Engineer: This site on a uracil-DNA glycosylase-like domain-containing protein from Coriobacteriales mixes nonpolar side chains with charges and exposed backbone. A binder has to cover the greasy parts without stranding polar groups away from water.

The target sequence is: MGKLPQSGREHIVNPLPPIVDRDSRVLLLGSMPSPKSREIGFYFGNPQNRFWRVMAGLWGEKPLESSEEKIRFCHLHHVAICDVLKACDIIGASDASIENPVPNDIASLLEQANIVQIYTLGGMATRLYHRHIEPTTHLAATSLPSTSPANARMTLDDLISAFTVVRKTAEAFR

The starting minibinder, 64 residues long, is: DDDEDDRRVRRRLERLLRLALERLSDPADRDAVRAAYADAIRRGNNYNAFAAFVGPILLKVQKR

Folding the sequences together gives this model.
Amino acid sequence: MGKLPQSGREHIVNPLPPIVDRDSRVLLLGSMPSPKSREIGFYFGNPQNRFWRVMAGLWGEKPLESSEEKIRFCHLHHVAICDVLKACDIIGASDASIENPVPNDIASLLEQANIVQIYTLGGMATRLYHRHIEPTTHLAATSLPSTSPANARMTLDDLISAFTVVRKTAEAFR
Amino acid sequence: DDDEDDRRVRRRLERLLRLALERLSDPADRDAVRAAYADAIRRGNNYNAFAAFVGPILLKVQKR
Repeated sequence: MGKLPQSGREHIVNPLPPIVDRDSRVLLLGSMPSPKSREIGFYFGNPQNRFWRVMAGLWGEKPLESSEEKIRFCHLHHVAICDVLKACDIIGASDASIENPVPNDIASLLEQANIVQIYTLGGMATRLYHRHIEPTTHLAATSLPSTSPANARMTLDDLISAFTVVRKTAEAFR
Repeated sequence: DDDEDDRRVRRRLERLLRLALERLSDPADRDAVRAAYADAIRRGNNYNAFAAFVGPILLKVQKR
């Protein structure tokens, strides 16, 4: 007799520290890192996630390959990265399955840098930010499309076009 | 706490004002930014409105 099936829902504590320095001007928020990103220990770590290709494309730079290059890129271009959630219960990479959300302390993060605009990536991050974080930060977020492979409707060029506002704002307040 | 939230927003407004004034040399732009800052304070520490006002001015200066 084999073991009974176990629930696929896991309690996850977000292991990723924010990418931020004193000169960050914009903050990009995902909802919760995927299993692959948590395994690798870095933001948007699934090779099929287009985030880092979008970012390199925004500034017309060569592909970013290492975590060190990605961090240097963020600091150079005044971009901070974090997630809306510190913890939740989730099945796999399914944002729709998120239960019992515990928000990150974004208000404290904002005290580390002059962040003038927050961007939320995808519908779940946008809803969770508005519900749980915006009351503490008093900064409205601008929604951007998800760069996840699950967003099959948008091409890389569509995403770069949608993210143009990130570069414009970061450069304006550098 | 509401008082603490107000102090945090006020500090962010002050930092943005300083950042803008450090980058602007035209007295008219500086005066416009100071007036928008005062308006944001009067309207309840409205950070979003102040940032939306300042951004285009800073972009204009950078493109010259």

Analyst: Structures and effects on binding are all computed here, not measured. The binder starts with helices 1 and 3 against the target. Each trial mutates the template, meaning the best binder so far, and is compared with it.

Engineer: What's the binding verdict on p.Asn48Thr/p.Gly55Arg?

Analyst: Unfavorable: much weaker predicted binding, with no reliable pose. In helix 3 of the template, Asn48 hydrogen-bonds to the backbone of target Ala140, and Gly55 grazes target Ala172 and Phe173. A long, charged arginine may suit those nonpolar neighbors poorly, but either mutation could contribute.

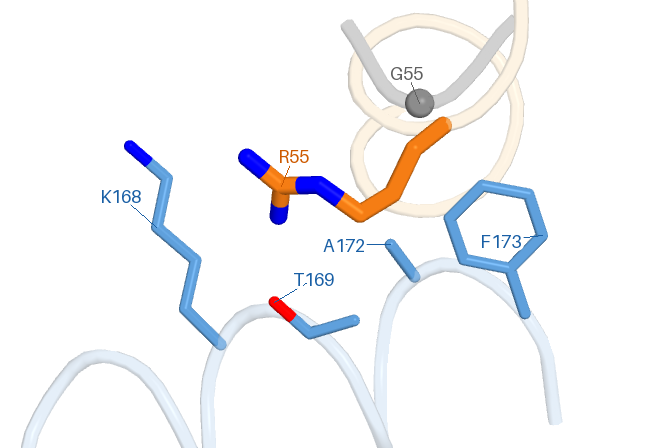
Binder p.Gly55Arg is overlaid on the template's pose near target Ala172 and Phe173, with the old side chain gray, the new orange and target residues blue. Throughout, dashed lines are the polar contacts of just the one model drawn; only those that persist from model to model count as bonds in the text.

Engineer: Give me a call on p.Tyr47Phe/p.Asn48Thr/p.Val54Ala: keep, cut, or indifferent?

Analyst: Cut; predicted binding worsens. Binder Phe47 still rests on target Val116 and Leu139 but lacks the hydroxyl that bonded to the Ile115 backbone. Binder Thr48 and Ala54 retain contact with target Ala140 and Phe173, respectively. Elsewhere, binder Arg8 and Arg11 lose their salt bridges to target Glu111.

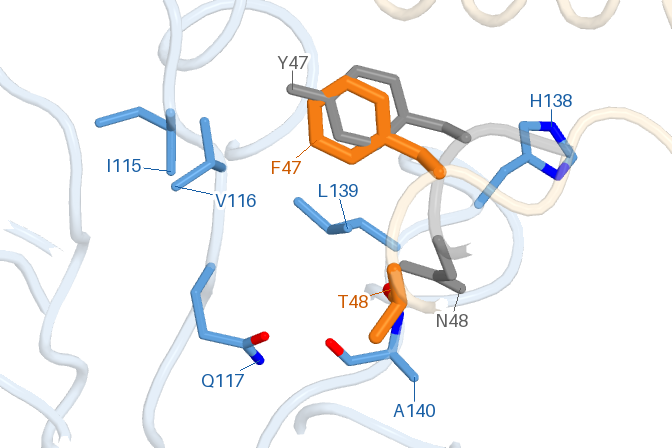
Binder p.Tyr47Phe/p.Asn48Thr is shown with target Ile115, Val116, Leu139 and Ala140.

Engineer: Would p.Asp5Ala/p.Arg11Phe/p.Leu59Ala tighten or loosen the grip on the target?

Analyst: Loosen it greatly, by prediction, leaving no dependable pose. Phenylalanine cannot reproduce binder Arg11's salt bridge to target Glu111, and alanine shortens binder Leu59, which leans on target Lys168 and Ala172. Both losses may matter, while binder Asp5 makes only glancing contact.

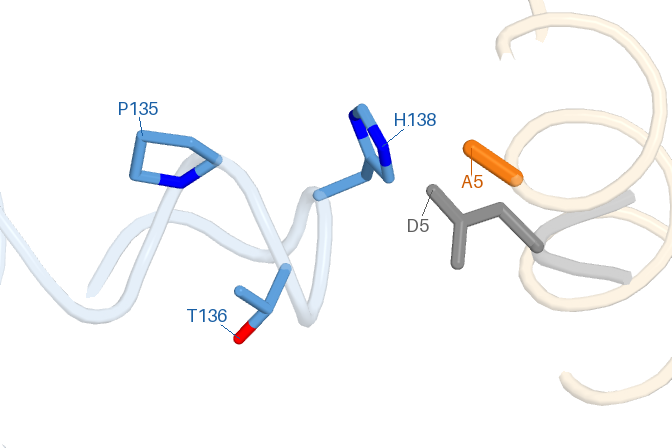
Binder p.Asp5Ala is shown with target Pro135, Thr136 and His138.

Engineer: Rank p.Arg11Tyr/p.Arg23Tyr against the template: which binds more strongly?

Analyst: The template, by a wide predicted margin. The variant's placement is uncertain, but it removes two helix 1 arginines: Arg11, which pairs with target Glu111, and Arg23, which bonds to the backbone of target Arg174. Any relief of repulsion from target Arg25 seems insufficient.

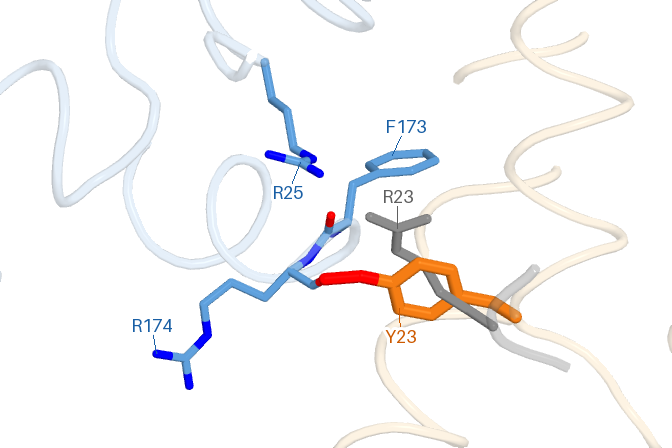
Binder p.Arg23Tyr appears with target Arg25, Phe173 and Arg174.

Engineer: What would you expect p.Arg12Glu/p.Leu59Glu to do to binding, if anything?

Analyst: I expect it to weaken sharply, and no trustworthy pose emerges. Binder Arg12 lies against target Leu110 and bonds to the Thr137 backbone, where glutamate cannot replace it as a donor. The other glutamate puts charge where binder Leu59 offers a nonpolar surface.

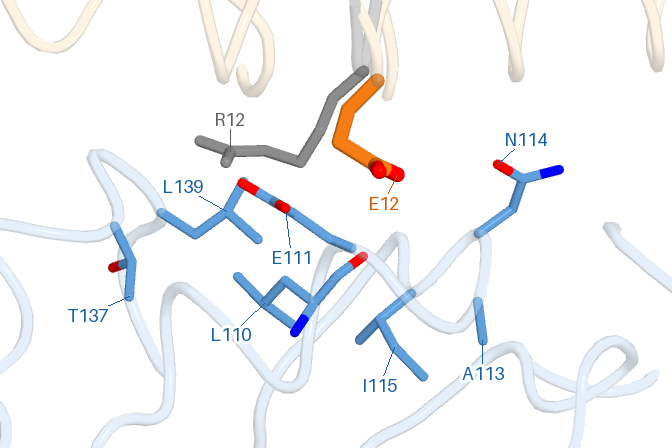
Binder p.Arg12Glu is overlaid on the template's pose near target Leu110, Glu111 and Thr137.

Engineer: Does p.Arg23Trp/p.Ala51Tyr reduce the binder's affinity?

Analyst: Yes, predicted affinity falls steeply, and the pose is unresolved. Binder Ala51 only brushes target Val116 and Phe173, but tyrosine may overfill that space. Replacing binder Arg23 also puts its bond to target Arg174 at risk.

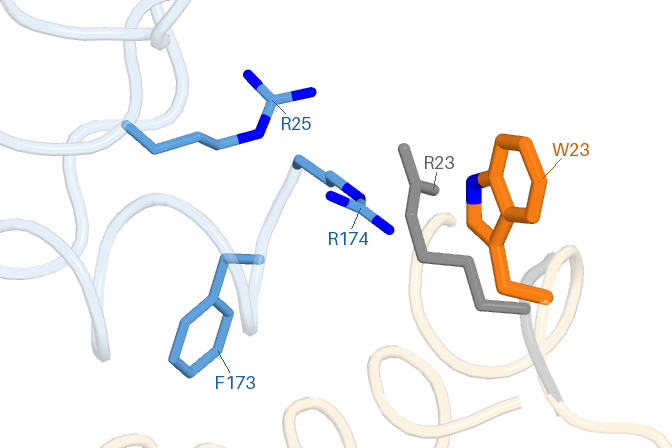
Binder p.Arg23Trp is overlaid on the template's pose near target Arg25, Phe173 and Arg174.

Engineer: What's the verdict on p.Arg15Ser/p.Leu19Tyr/p.Ala51Ile?

Analyst: Unfavorable: far weaker computed binding, without a credible pose. Binder Arg15 bonds to target Asn114 and the Leu110 backbone, a reach serine probably lacks. Binder Leu19 nestles among target Arg25, Asn114 and Phe173, so extra bulk there or at binder position 51 may also hurt.

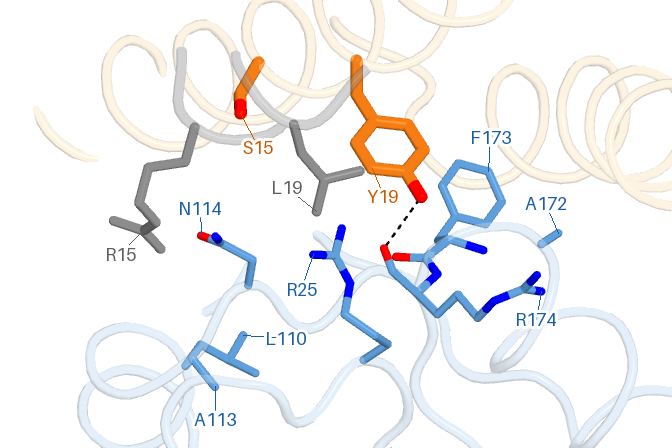
Binder p.Arg15Ser/p.Leu19Tyr appears with target Arg25, Leu110, Asn114 and Phe173.

Engineer: Keep, cut, or indifferent on p.Asn48Asp/p.Val54Ala?

Analyst: Cut; modelled binding worsens greatly, and the binder cannot be placed reliably. Aspartate adds charge where binder Asn48 meets target Leu139 and Ala140, while alanine offers target Phe173 less surface than binder Val54 does. Their effects cannot be separated.

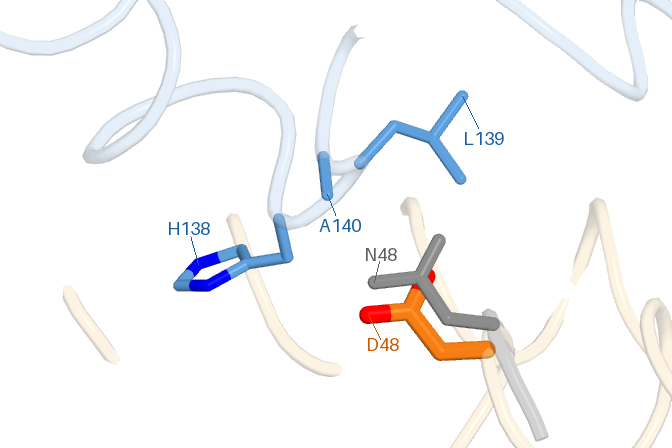
Binder p.Asn48Asp is overlaid on the template's pose near target His138, Leu139 and Ala140.

Engineer: Would p.Ala36Gly/p.Asn48Asp/p.Gly55Phe tighten or loosen the grip?

Analyst: Loosen it, the prediction says. Binder Phe55 gains contact with target Gln117, Thr169 and Phe173, but binder Asp48, though still bonded to target Ala140, sits near the like charge of target Glu134. Binder Gly36, off the interface, may destabilize helix 2. Helix 1 both gains and loses contacts, further blurring the cause.

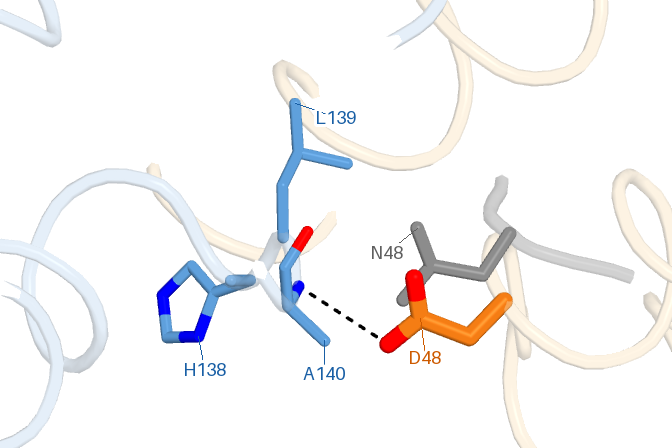
Binder p.Asn48Asp is shown with target His138, Leu139 and Ala140.

Engineer: Which binds more strongly, p.Asp39Arg/p.Tyr47Phe/p.Gln62Arg or the template?

Analyst: The template is predicted to be far stronger; the variant has no settled pose. Binder Tyr47 loses its hydroxyl, and arginine may not reproduce binder Gln62's bonds to the backbone of target Glu171 and Ala172. Binder Asp39 has no lasting target contact to lose.

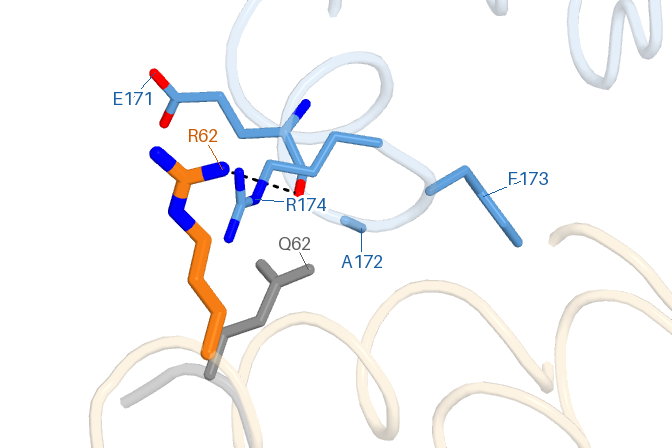
Binder p.Gln62Arg appears with target Glu171, Ala172, Phe173 and Arg174.

Engineer: What do you expect p.Asn48Thr/p.Ala51Val/p.Val54Met to do to binding?

Analyst: Strengthen it greatly, by prediction, so this becomes the template. Binder Val51 now sits against target Val116 and Phe173, which alanine hardly reached, and binder Met54 maintains contact with that ring. Better nonpolar filling is a plausible reason, though no mutation is isolated. Binder Thr48 gives up the bond to target Ala140. In helix 1, Asp5 gains a bond to target His138, while Arg8 loses its salt bridge.

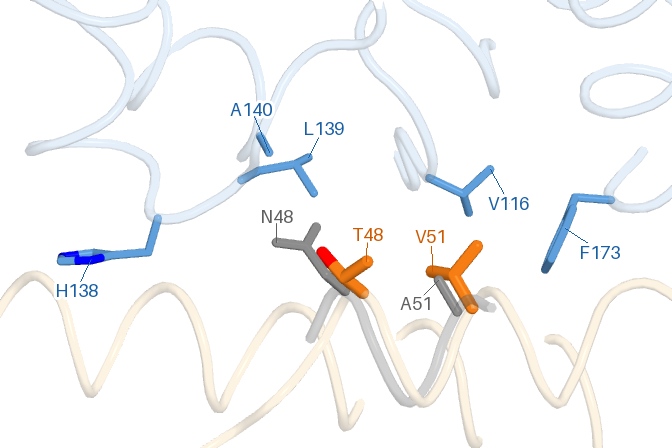
Binder p.Asn48Thr/p.Ala51Val is shown with target Val116, Leu139, Ala140 and Phe173.

Engineer: Does p.Asp5Pro/p.Tyr47His/p.Leu58Tyr reduce affinity?

Analyst: Yes, computed affinity drops sharply, and the pose shifts. Binder Pro5 loses hold of target His138, and binder His47 keeps none of tyrosine's contacts. Binder Tyr58 bonds to target Gln117, but binder Leu16 and Val51 both leave target Phe173, and the salt bridge to target Glu111 breaks.

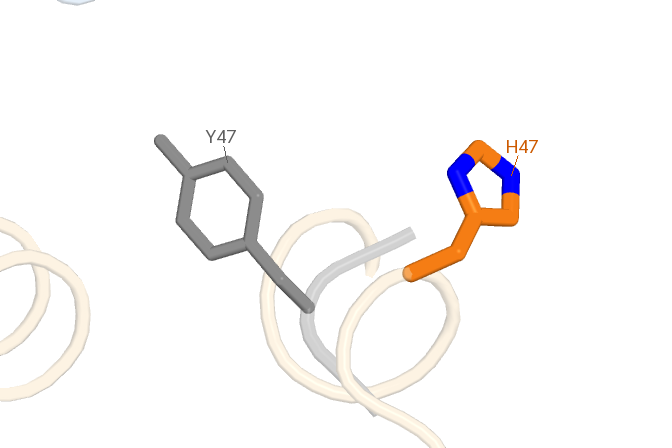
Binder p.Tyr47His is shown with the old binder overlaid on the new pose and no target residue close enough to draw.

Engineer: What's the binding verdict on p.Asp1Met/p.Val61Ala?

Analyst: Favorable: stronger predicted binding, making this the template. In the binder's opening loop, Met1 settles against target His138, whereas aspartate had no stable contact. Methionine's flexible, nonpolar chain suits a ring face and may explain the gain. Binder position 61 stays off the target, though alanine could help by favoring helix.

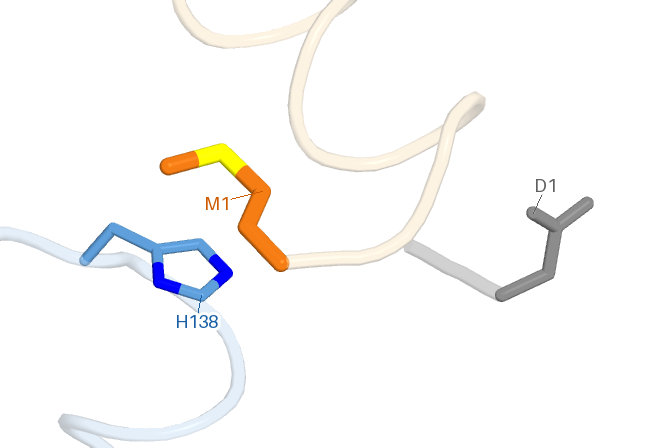
Binder p.Asp1Met appears with target His138, the old binder overlaid on the new pose.

Engineer: Give me a call on p.Ala28Gly/p.Gly55Arg: keep, cut, or indifferent?

Analyst: Cut; predicted binding is much worse. Binder Arg55 bonds to target Gln117 and lies on Phe173, which glycine only skimmed, while binder position 28 remains off the interface. These contacts don't explain the loss.

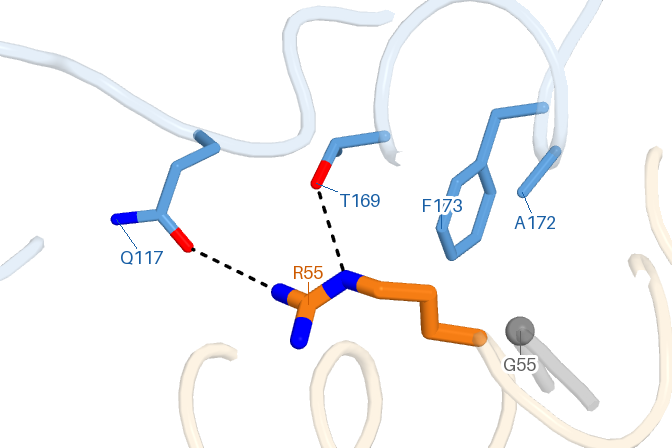
Binder p.Gly55Arg is shown with target Gln117, Thr169, Ala172 and Phe173.

Engineer: Would p.Val51Ala/p.Gly55Arg tighten or loosen the grip?

Analyst: Loosen it severely in the model, with no convincing pose. Alanine trims the binder side chain that covers target Val116 and Phe173, and arginine adds bulk and charge one helical turn away. Both may disturb the same patch.

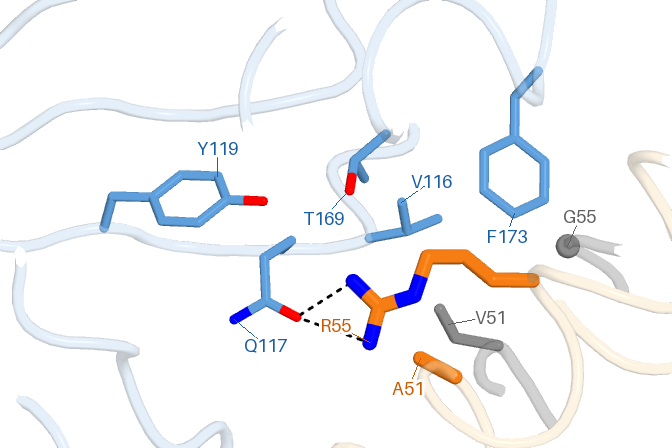
Binder p.Val51Ala/p.Gly55Arg appears with target Val116, Gln117, Thr169 and Phe173.

Engineer: Rank p.Glu22Asp/p.Val51Ala/p.Gly55Arg against the template.

Analyst: The template binds far more strongly in the prediction, and the variant's pose is again doubtful. Binder Glu22 has no persistent target contact, and shortening it fails to rescue the pair of mutations beside target Phe173.

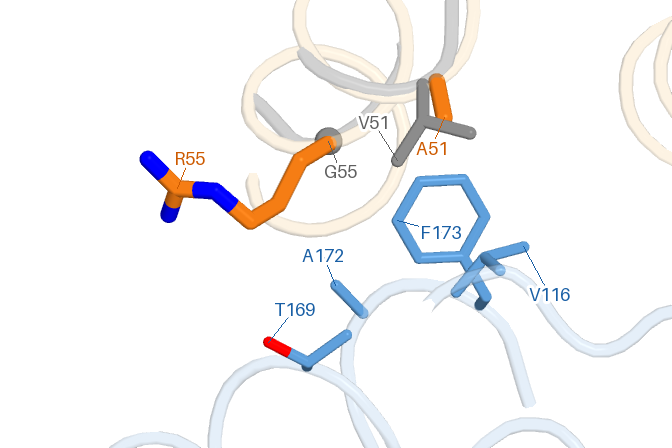
Binder p.Val51Ala/p.Gly55Arg is overlaid on the template's pose near target Val116, Ala172 and Phe173.

Engineer: What would you expect from p.Leu13Ile/p.Gly55Arg?

Analyst: Much weaker predicted binding, with no clear placement. Binder Leu13 makes no steady contact with the target. Every variant with binder Arg55 fares badly, which suggests arginine is poorly tolerated beside target Ala172 and Phe173, although it never appears alone.

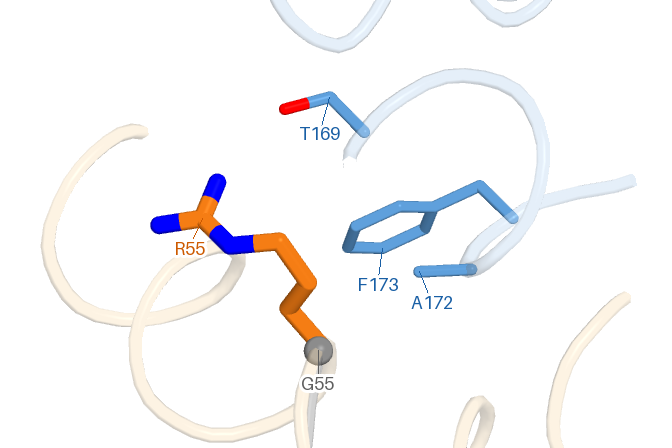
Binder p.Gly55Arg is overlaid on the template's pose near target Thr169, Ala172 and Phe173.

Engineer: Does p.Asp2Pro/p.Tyr47Phe/p.Val51Ala reduce affinity?

Analyst: Yes, modelled affinity decreases. Binder Phe47 keeps its packing but forfeits the bond to target Ile115, and binder Ala51 scarcely reaches target Val116 and Phe173. Binder position 2 stays off the target, yet neighboring Met1 and Asp5 lose their packing and hydrogen bond, respectively, to target His138, perhaps because proline redirects the loop.

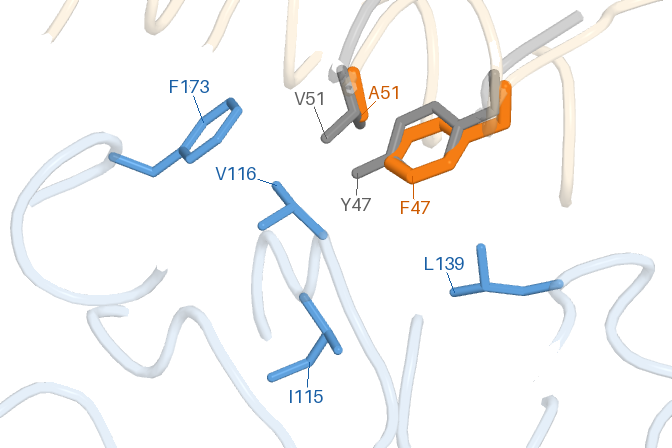
Binder p.Tyr47Phe/p.Val51Ala is shown with target Ile115, Val116, Leu139 and Phe173.

Engineer: What's the verdict on p.Val9Leu/p.Leu16Tyr/p.Met54Ser?

Analyst: Unfavorable: far weaker predicted binding, and no reliable pose. Binder Leu16 and Met54 both press on target Phe173; tyrosine may crowd it, while small, polar serine may leave it uncovered. Enlarging binder Val9 against target His138 could contribute too.

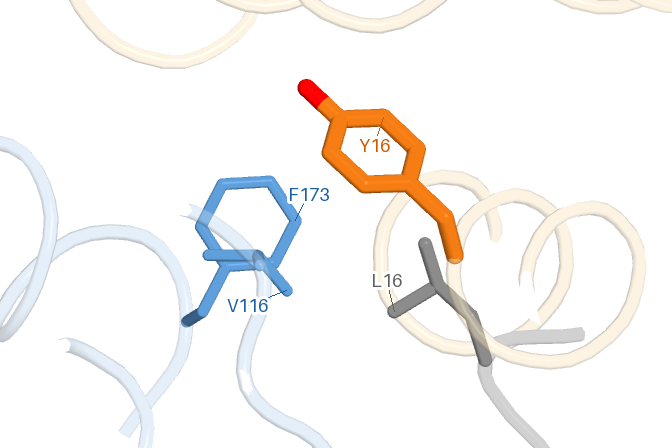
Binder p.Leu16Tyr appears with target Val116 and Phe173.

Engineer: Which design is best overall?

Analyst: The one carrying p.Asp1Met/p.Asn48Thr/p.Ala51Val/p.Val54Met/p.Val61Ala. It is predicted to bind far better than the start, with a confidently modelled interface.

Its sequence is: MDDEDDRRVRRRLERLLRLALERLSDPADRDAVRAAYADAIRRGNNYTAFVAFMGPILLKAQKR

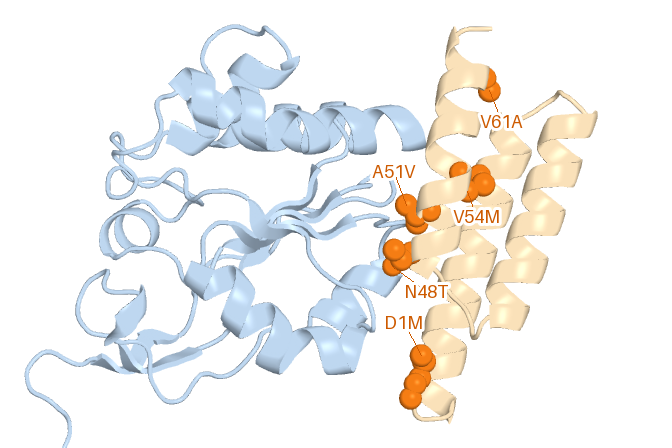
The final complex shows the target in pale blue and the binder in pale orange, with side chains that differ from the start as orange spheres.

Engineer: What does this target want from a binder?

Analyst: The predictions favor aliphatic side chains around target Val116 and Phe173, supplied by binder Leu16, Val51, Met54 and Leu58. Around them, they favor hydrogen bonds to the target's backbone: binder Tyr47 to Ile115, Arg12 to Thr137, Arg15 to Leu110, Arg23 to Arg174, and Gln62 to Glu171 and Ala172. Binder Arg11 supplies a positive partner for target Glu111, and binder Met1, Asp5 and Val9 gather around target His138.

They disfavor arginine at binder position 55, acids at 12, 48 or 59, tyrosine at 16, 19 or 51, small side chains at 51 or 54, and loss of the Tyr47 hydroxyl. Because the mutations come in groups, each of these preferences remains an inference.